# An antibody Fv against a DUF3168 domain-containing protein

The starting design was an antibody Fv that sat across a mostly helical face of its target, a DUF3168 domain-containing protein. All structures and binding outcomes here were predicted by computer, and none was measured.

Target: MTIQSEVRAPLATALAGVTASVYQSPPETIIAPACVIVSDSPYMESTLINGAVTKVKINFIISAVVAYNNNAGALDGLEQLCIQILGAMPAGYVVGVVERPTIMNVGTGSFLMSDISVSTYYTQENN

Starting design: VH: QVQLQESGPGLVKPSETLSLTCTVSGFSVSKNFWHWVRQAPGKGLEWLGVIFPVGKTLYNTPFTSRLTISVDTSKNQFSLKLSSVTAADTAVYYCARADITYFDHWGQGTLVTVSS VL: EIVLTQSPDFQSVTPKEKVTITCRASQSIYENVHWYQQKPDQSPKLLIKHASTLLSGIPSRFSGSGSGTDFTLTINSLEAEDAATYYCQQSYELPFTFGQGTKLEIK

Here is the predicted structure of the unmutated complex.
């Protein structure tokens, strides 16, 4: 068992229900609208370690990203995407805050984005 | 105890629409990942599609033009419609719940025969 | 789409012997493989999730291993009740896909 197979892949699968491209890590080129899964800081927090079990809290950011080509339309699009992401979160994932929208410029393109805090627990038995 | 039960006509004529309902008990149909999987006689399992908790659907490529999956929260059911059927659509149809990525609950299956 | 190829398609085996079934993916799927047992006229039953995690209530004679492209289901001491068809399923990406199945019969 691994964090990739039990945490990251299932999160990406659940987010596939959102009307956006899903990226498990920042891509070289973003096709908006997009959800980008990024490790948060701190990425892992130890909660229980004993001879039988290791349990950690794993922290992610989901960046909701839309094209920024007009102020009014972009904010509405970002808000709708954020609501979809919140509704797509499966049981066992805790949603934190949605941060204020910010503008990001990449090459000649501009994007409006908002970061959504997400966490879950991962347990591995010690052999 | 969670149970899934398929229901619908066992016989469908060619070119018509196959329609099945999965009744869910002991579990809310909301906020879950509901799938349809079928198995032609003597053949393997074939994934048909999913409806996500947010209501979006995603279908296997051969079925994108013919398949509709929907949810009725008031009856705690989800359903399958497959249009323009042929003999190739004769199969046992299973409804299933996924714990996101793997199928931890299955219906008993219902045979649907496409015949004149 | 990710193709899963199981081997063998069919195997006739003697009780108490060790049985190994393989599943090969057309690309790396890490550990995103799950194994199901289907007895005649029954629904599939989940045995192993995430390549190696045995479900509660499944006999300890079943085990799974592998990562990347090659995965193995092992039955260490075959019982008569294990006569069934076994399927692997990948969940690395949608659409989900199944292997073609491996049928085990008892000699």

Binder residues carry H: for the heavy chain or L: for the light chain, and target residues have no prefix. Numbering is sequential along each chain.

The light chain covered the start of the target's N-terminal helical stretch. L:Y30 lay against Q4, L:N32 hydrogen-bonded to Q4, and L:H50 bonded to the backbone of S5. Further along, H:I100 and H:T101 rested on P10 and T13, with L:F96 also against T13 and H:F33 against A14 and P90. CDR-H2 covered A16 to V18 and reached across to G87 and A88.

Each mutant was made from, and compared with, the best design so far, called the template.

## CDR-L1 beside the target's N-terminus

L:E31S shortened a glutamate that only grazed T2 and S5. The mutation was predicted to be tolerated, with no real gain, and the template stayed as it was. The serine made a backbone hydrogen bond to S5, probably worth little at an edge where water competes for such bonds.

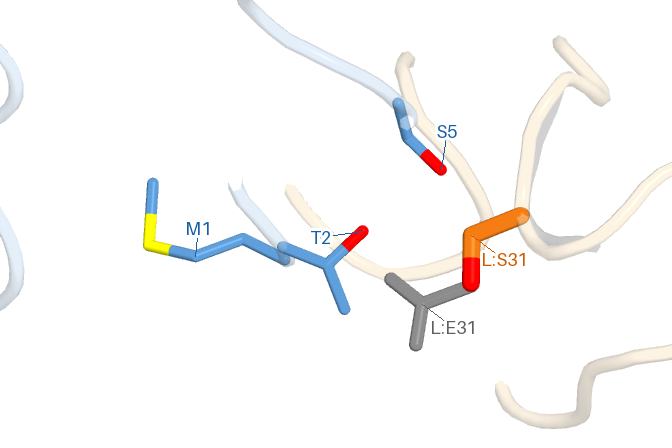
L:E31S near M1, T2 and S5, with the old side chain gray, the new one orange and target residues blue. Dashes in these pictures mark polar contacts in a single prediction; only those that persist from model to model count as bonds in the text.

L:E31Y put an aromatic ring in place of the same glutamate beside T2 and S5. The modelled interaction got weaker, so glutamate remained. No reliable pose emerged to show why, though the ring may have been too bulky for this spot.

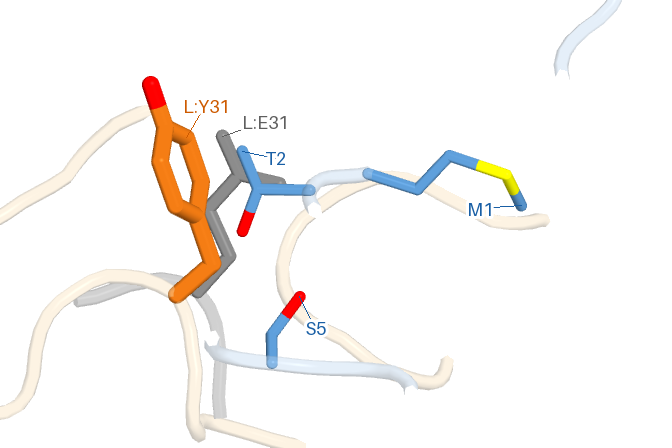
L:E31Y with target residues M1, T2 and S5.

## CDR-H1 over A14

H:F33Y added a hydroxyl to the ring that lay on A14 and P90. This was predicted to be advantageous, and the mutant became the template. The tyrosine stayed on A14 but no longer packed against P90, and it showed no new hydrogen bond to the target, so the contacts did not explain the gain.

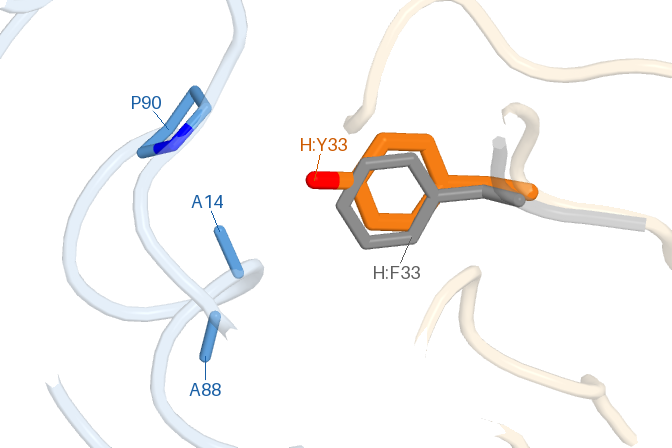
H:F33Y beside target residues A14, A88 and P90.

H:Y33V exchanged that tyrosine on A14 for a short, branched side chain. It was expected to hurt badly, and tyrosine was kept. Valine had no lasting contact with the target. Although H:V54 picked up Q84, H:F52 lost its packing on A14, H:L58 its packing on A16, and L:H50 its bond to S5. Losses in both chains suggested that a ring here helped seat the whole Fv.

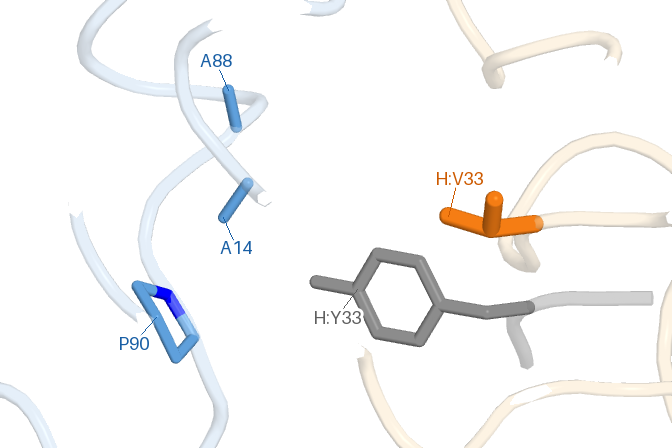
H:Y33V with A14, A88 and P90 of the target.

## The light-chain tyrosines near Q4 and Q24

In CDR-L3, L:Y92S removed the ring from a residue that made a backbone hydrogen bond to Q24, in a target loop. The modelled interaction got stronger, and the mutation was carried forward with H:F33Y. Serine made no persistent target contact, and H:L58 ceased to pack on A16, so the contacts gave no reason for the improvement. Perhaps the large side chain had been awkward to accommodate.

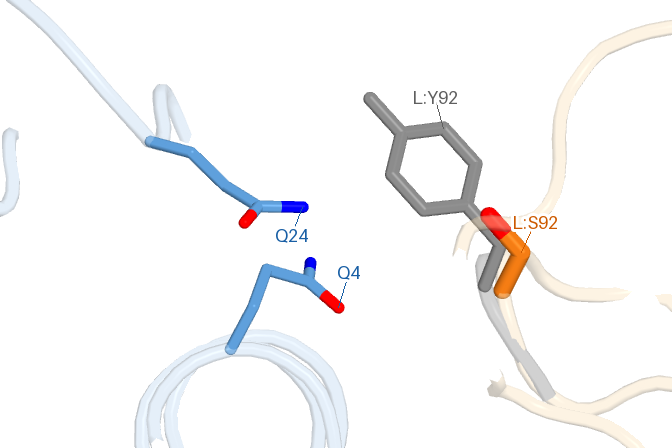
L:Y92S and target residues Q4 and Q24.

L:Y30A cut the CDR-L1 tyrosine lying against Q4 back to a methyl group. The change was predicted to be damaging and was dropped. Alanine only brushed Q4, and L:N32 lost its packing on S5. The ring probably gave the glutamine a broad surface to rest on while steadying the rest of the loop.

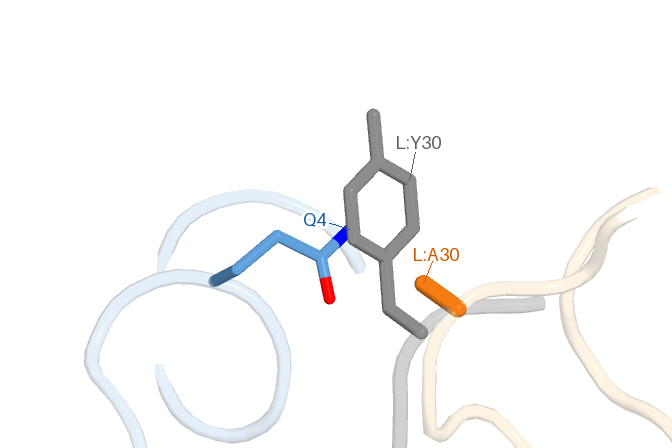
L:Y30A next to the target's Q4.

## CDR-H3 between P10 and P90

H:I100A truncated an isoleucine that touched P10, T13 and A14 on the helix and P90 in a loop. The modelled interaction became far weaker, and the template kept isoleucine. The mutant could not be placed on the target with confidence. Most likely, alanine was too small to cover the largely nonpolar patch where these two target segments met.

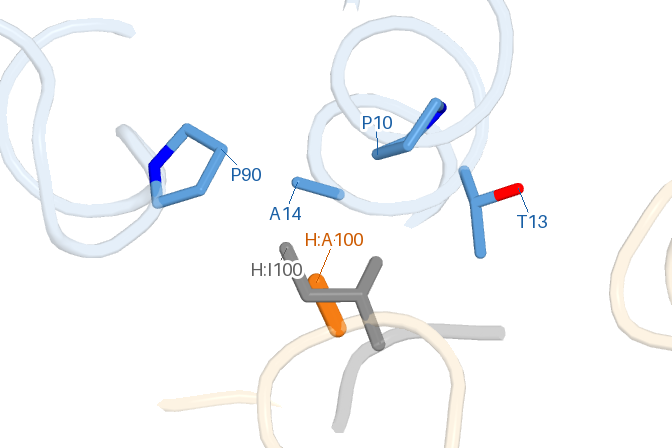
H:I100A among target residues P10, T13, A14 and P90.

## CDR-H2 around A16, G17 and G87

H:L58F enlarged a leucine that was in only glancing contact with A16. It was expected to hurt and was not retained. Despite its size, phenylalanine found no stable contact with the target, perhaps because a rigid ring fitted this margin poorly.

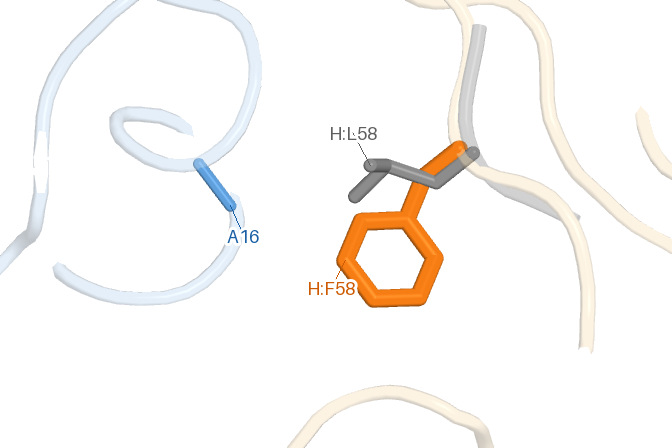
H:L58F near the target's A16.

H:V54L lengthened the valine that rested on G17, G87 and A88. This mutation was expected to help, and it joined H:F33Y + L:Y92S in the template. Leucine kept G87 and A88 and traded G17 for Q84, while H:F52 came off A14. The extra reach probably let it lie better along the helix bearing Q84, where glycine and alanine left room for a nonpolar side chain.

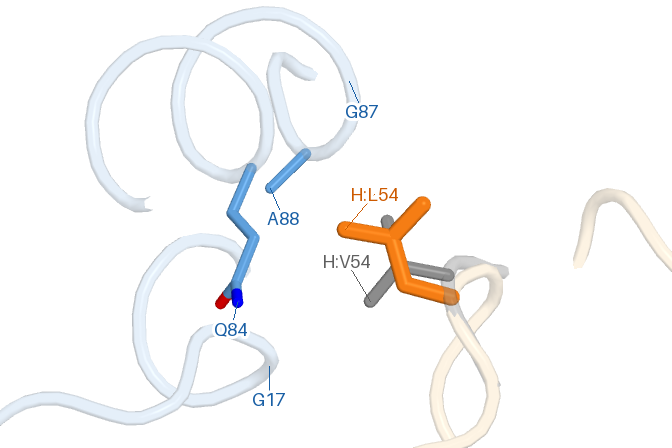
H:V54L with target residues G17, Q84, G87 and A88.

H:K56T replaced a lysine that lay over G17 and hydrogen-bonded to the backbone of A16 and V18. Predicted binding was essentially unchanged, and lysine stayed. Threonine bonded to the backbone of G17 instead. Helix ends often expose carbonyl groups, and either donor could apparently find a partner here.

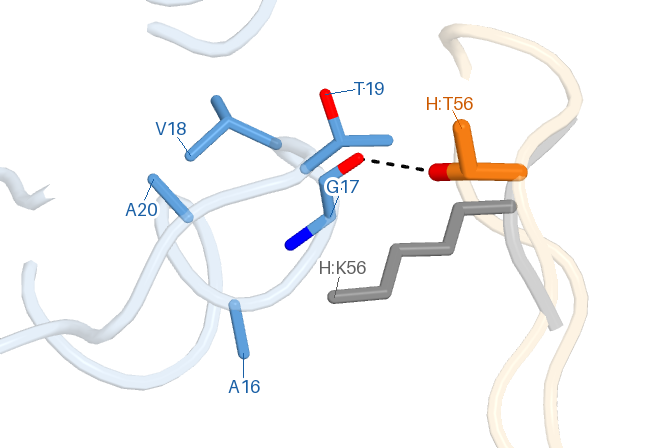
H:K56T beside the target segment from A16 to A20.

H:F52Y put a hydroxyl on the ring covering A16 and G17. The modelled interaction weakened, leaving phenylalanine in the template. Yet tyrosine kept those contacts, added packing on T13 and A14, and hydrogen-bonded to the backbone of T13. The contacts therefore did not account for the result, although stripping water from the hydroxyl may have cost more than the bond returned.

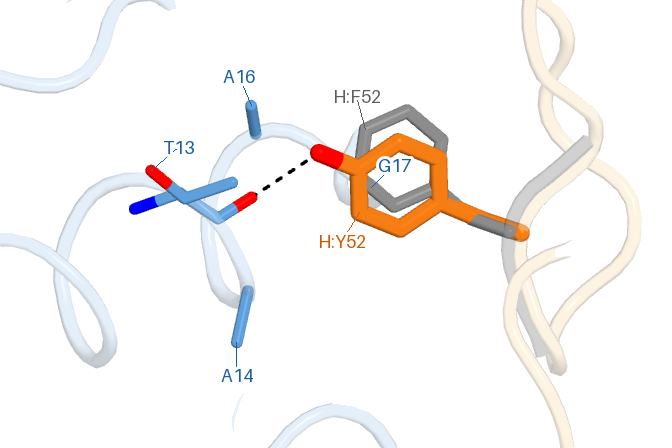
H:F52Y with target residues T13, A14, A16 and G17.

## Aliphatic side chains along the helix

H:I100L moved the branch point of the side chain seated on P10, T13, A14 and P90. It was predicted to be damaging and was set aside. Leucine held the other contacts but lost T13, while H:T101 also came off T13 and H:Y33 off A14. Together with the larger predicted loss for alanine, this suggested that the site needed isoleucine's shape as well as its bulk.

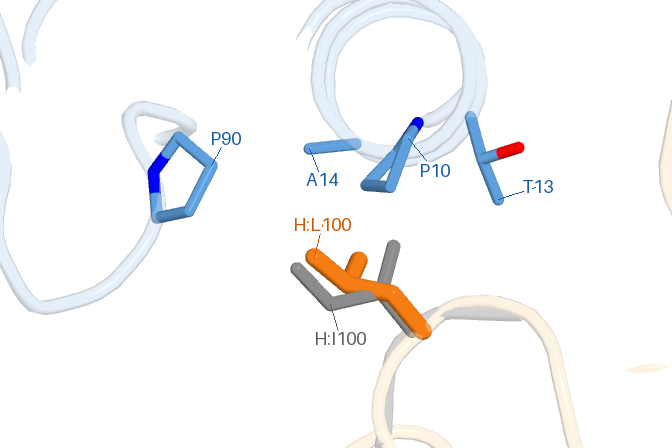
H:I100L with P10, T13, A14 and P90 of the target.

H:L58I made the reverse exchange at the CDR-H2 leucine that skimmed A16. The swap was predicted to be neutral, so the template did not change. Isoleucine touched A16 just as lightly. With so little packing at stake, branching seemed unimportant here, even though a ring had been disfavored.

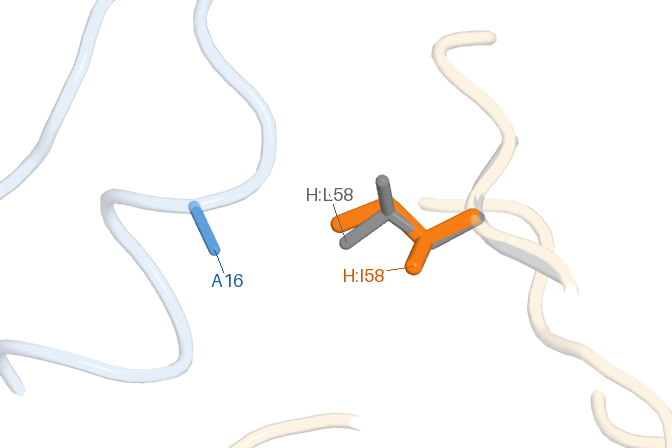
H:L58I and target residue A16.

## Polar side chains facing M1 to T13

L:E31D took a methylene out of the glutamate, which in this template lightly touched M1, T2 and S5. The modelled interaction stayed about the same, and glutamate was retained. Aspartate packed on T2 and hydrogen-bonded to T2, including its backbone, and to S5, while H:I100 lost A14. That loss may have offset the new bonds, or bonds near a chain terminus may simply have been worth little, as with serine.

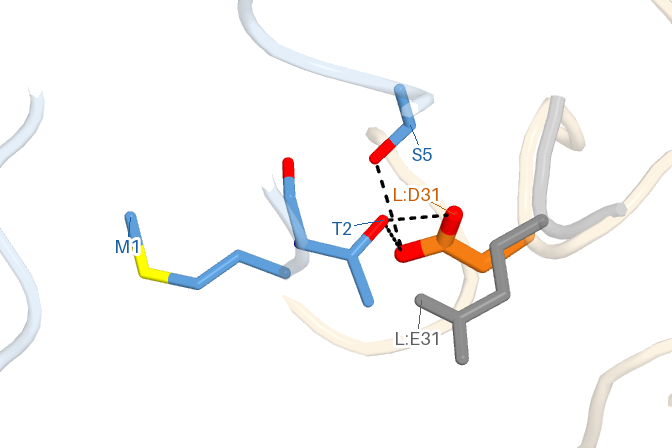
L:E31D beside target residues M1, T2 and S5.

In CDR-H3, H:T101Y substituted tyrosine for the threonine resting on P10 and T13. It was predicted to be severely damaging, and threonine stayed. There was no trustworthy pose to inspect. A plausible reading was that the loop ran too close to the helix to admit a ring.

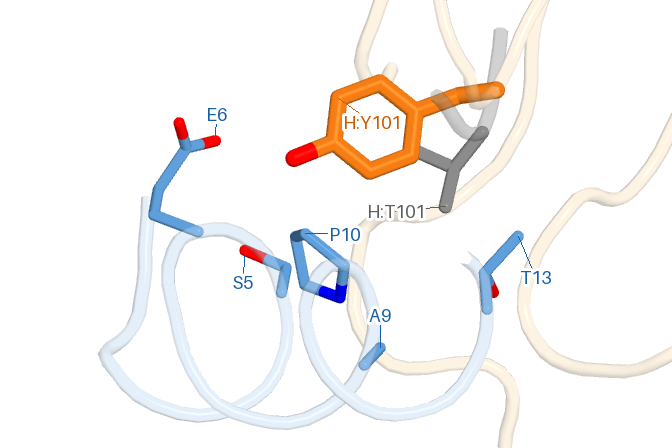
H:T101Y with target residues S5, E6, A9, P10 and T13.

L:N32H changed the CDR-L1 asparagine that hydrogen-bonded to Q4 and lay against S5. This was expected to hurt greatly and was not adopted. Histidine packed on Q4, S5 and A9, but the hydrogen bond was gone. The compact amide probably met Q4 with a geometry that the larger imidazole could not reproduce.

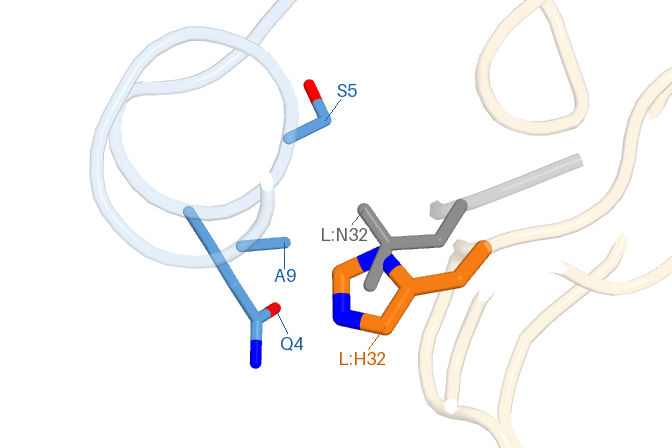
L:N32H beside target residues Q4, S5 and A9.

## The whole interface

The best design carried H:F33Y + H:V54L + L:Y92S. Its predicted binding was far better than that of the starting design, and its interface was modelled with confidence.

Final design: VH: QVQLQESGPGLVKPSETLSLTCTVSGFSVSKNYWHWVRQAPGKGLEWLGVIFPLGKTLYNTPFTSRLTISVDTSKNQFSLKLSSVTAADTAVYYCARADITYFDHWGQGTLVTVSS VL: EIVLTQSPDFQSVTPKEKVTITCRASQSIYENVHWYQQKPDQSPKLLIKHASTLLSGIPSRFSGSGSGTDFTLTINSLEAEDAATYYCQQSSELPFTFGQGTKLEIK

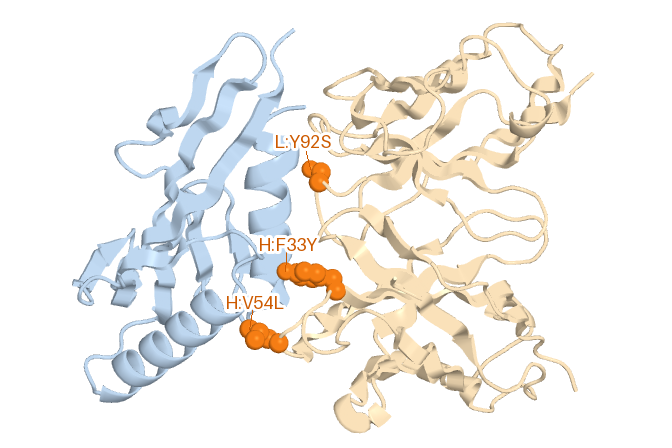
The final complex, with the target pale blue, the binder pale orange and the side chains that differ from the start as orange spheres.

The predictions favored closely fitted packing over the target's small helical residues. At the center, that meant isoleucine at H:100 bridging the N-terminal helix and P90, a compact threonine at H:101, and an aromatic ring at H:33, preferably tyrosine, over A14. In CDR-H2 they favored phenylalanine at H:52 over A16 and G17, and leucine at H:54 against Q84, G87 and A88. Around Q4 they favored the ring of L:Y30 and the amide of L:N32, with serine preferred to tyrosine at L:92. L:H50 and L:F96 also contacted the target but were never varied.

The margins allowed more freedom: lysine or threonine at H:56, leucine or isoleucine at H:58, and glutamate, aspartate or serine at L:31. The predictions argued against shrinking H:Y33, H:I100 or L:Y30, rebranching H:I100, adding a hydroxyl to H:F52, or placing rings at H:58, H:101, L:31 or L:32. An added hydrogen bond was not in itself a sign of stronger predicted binding.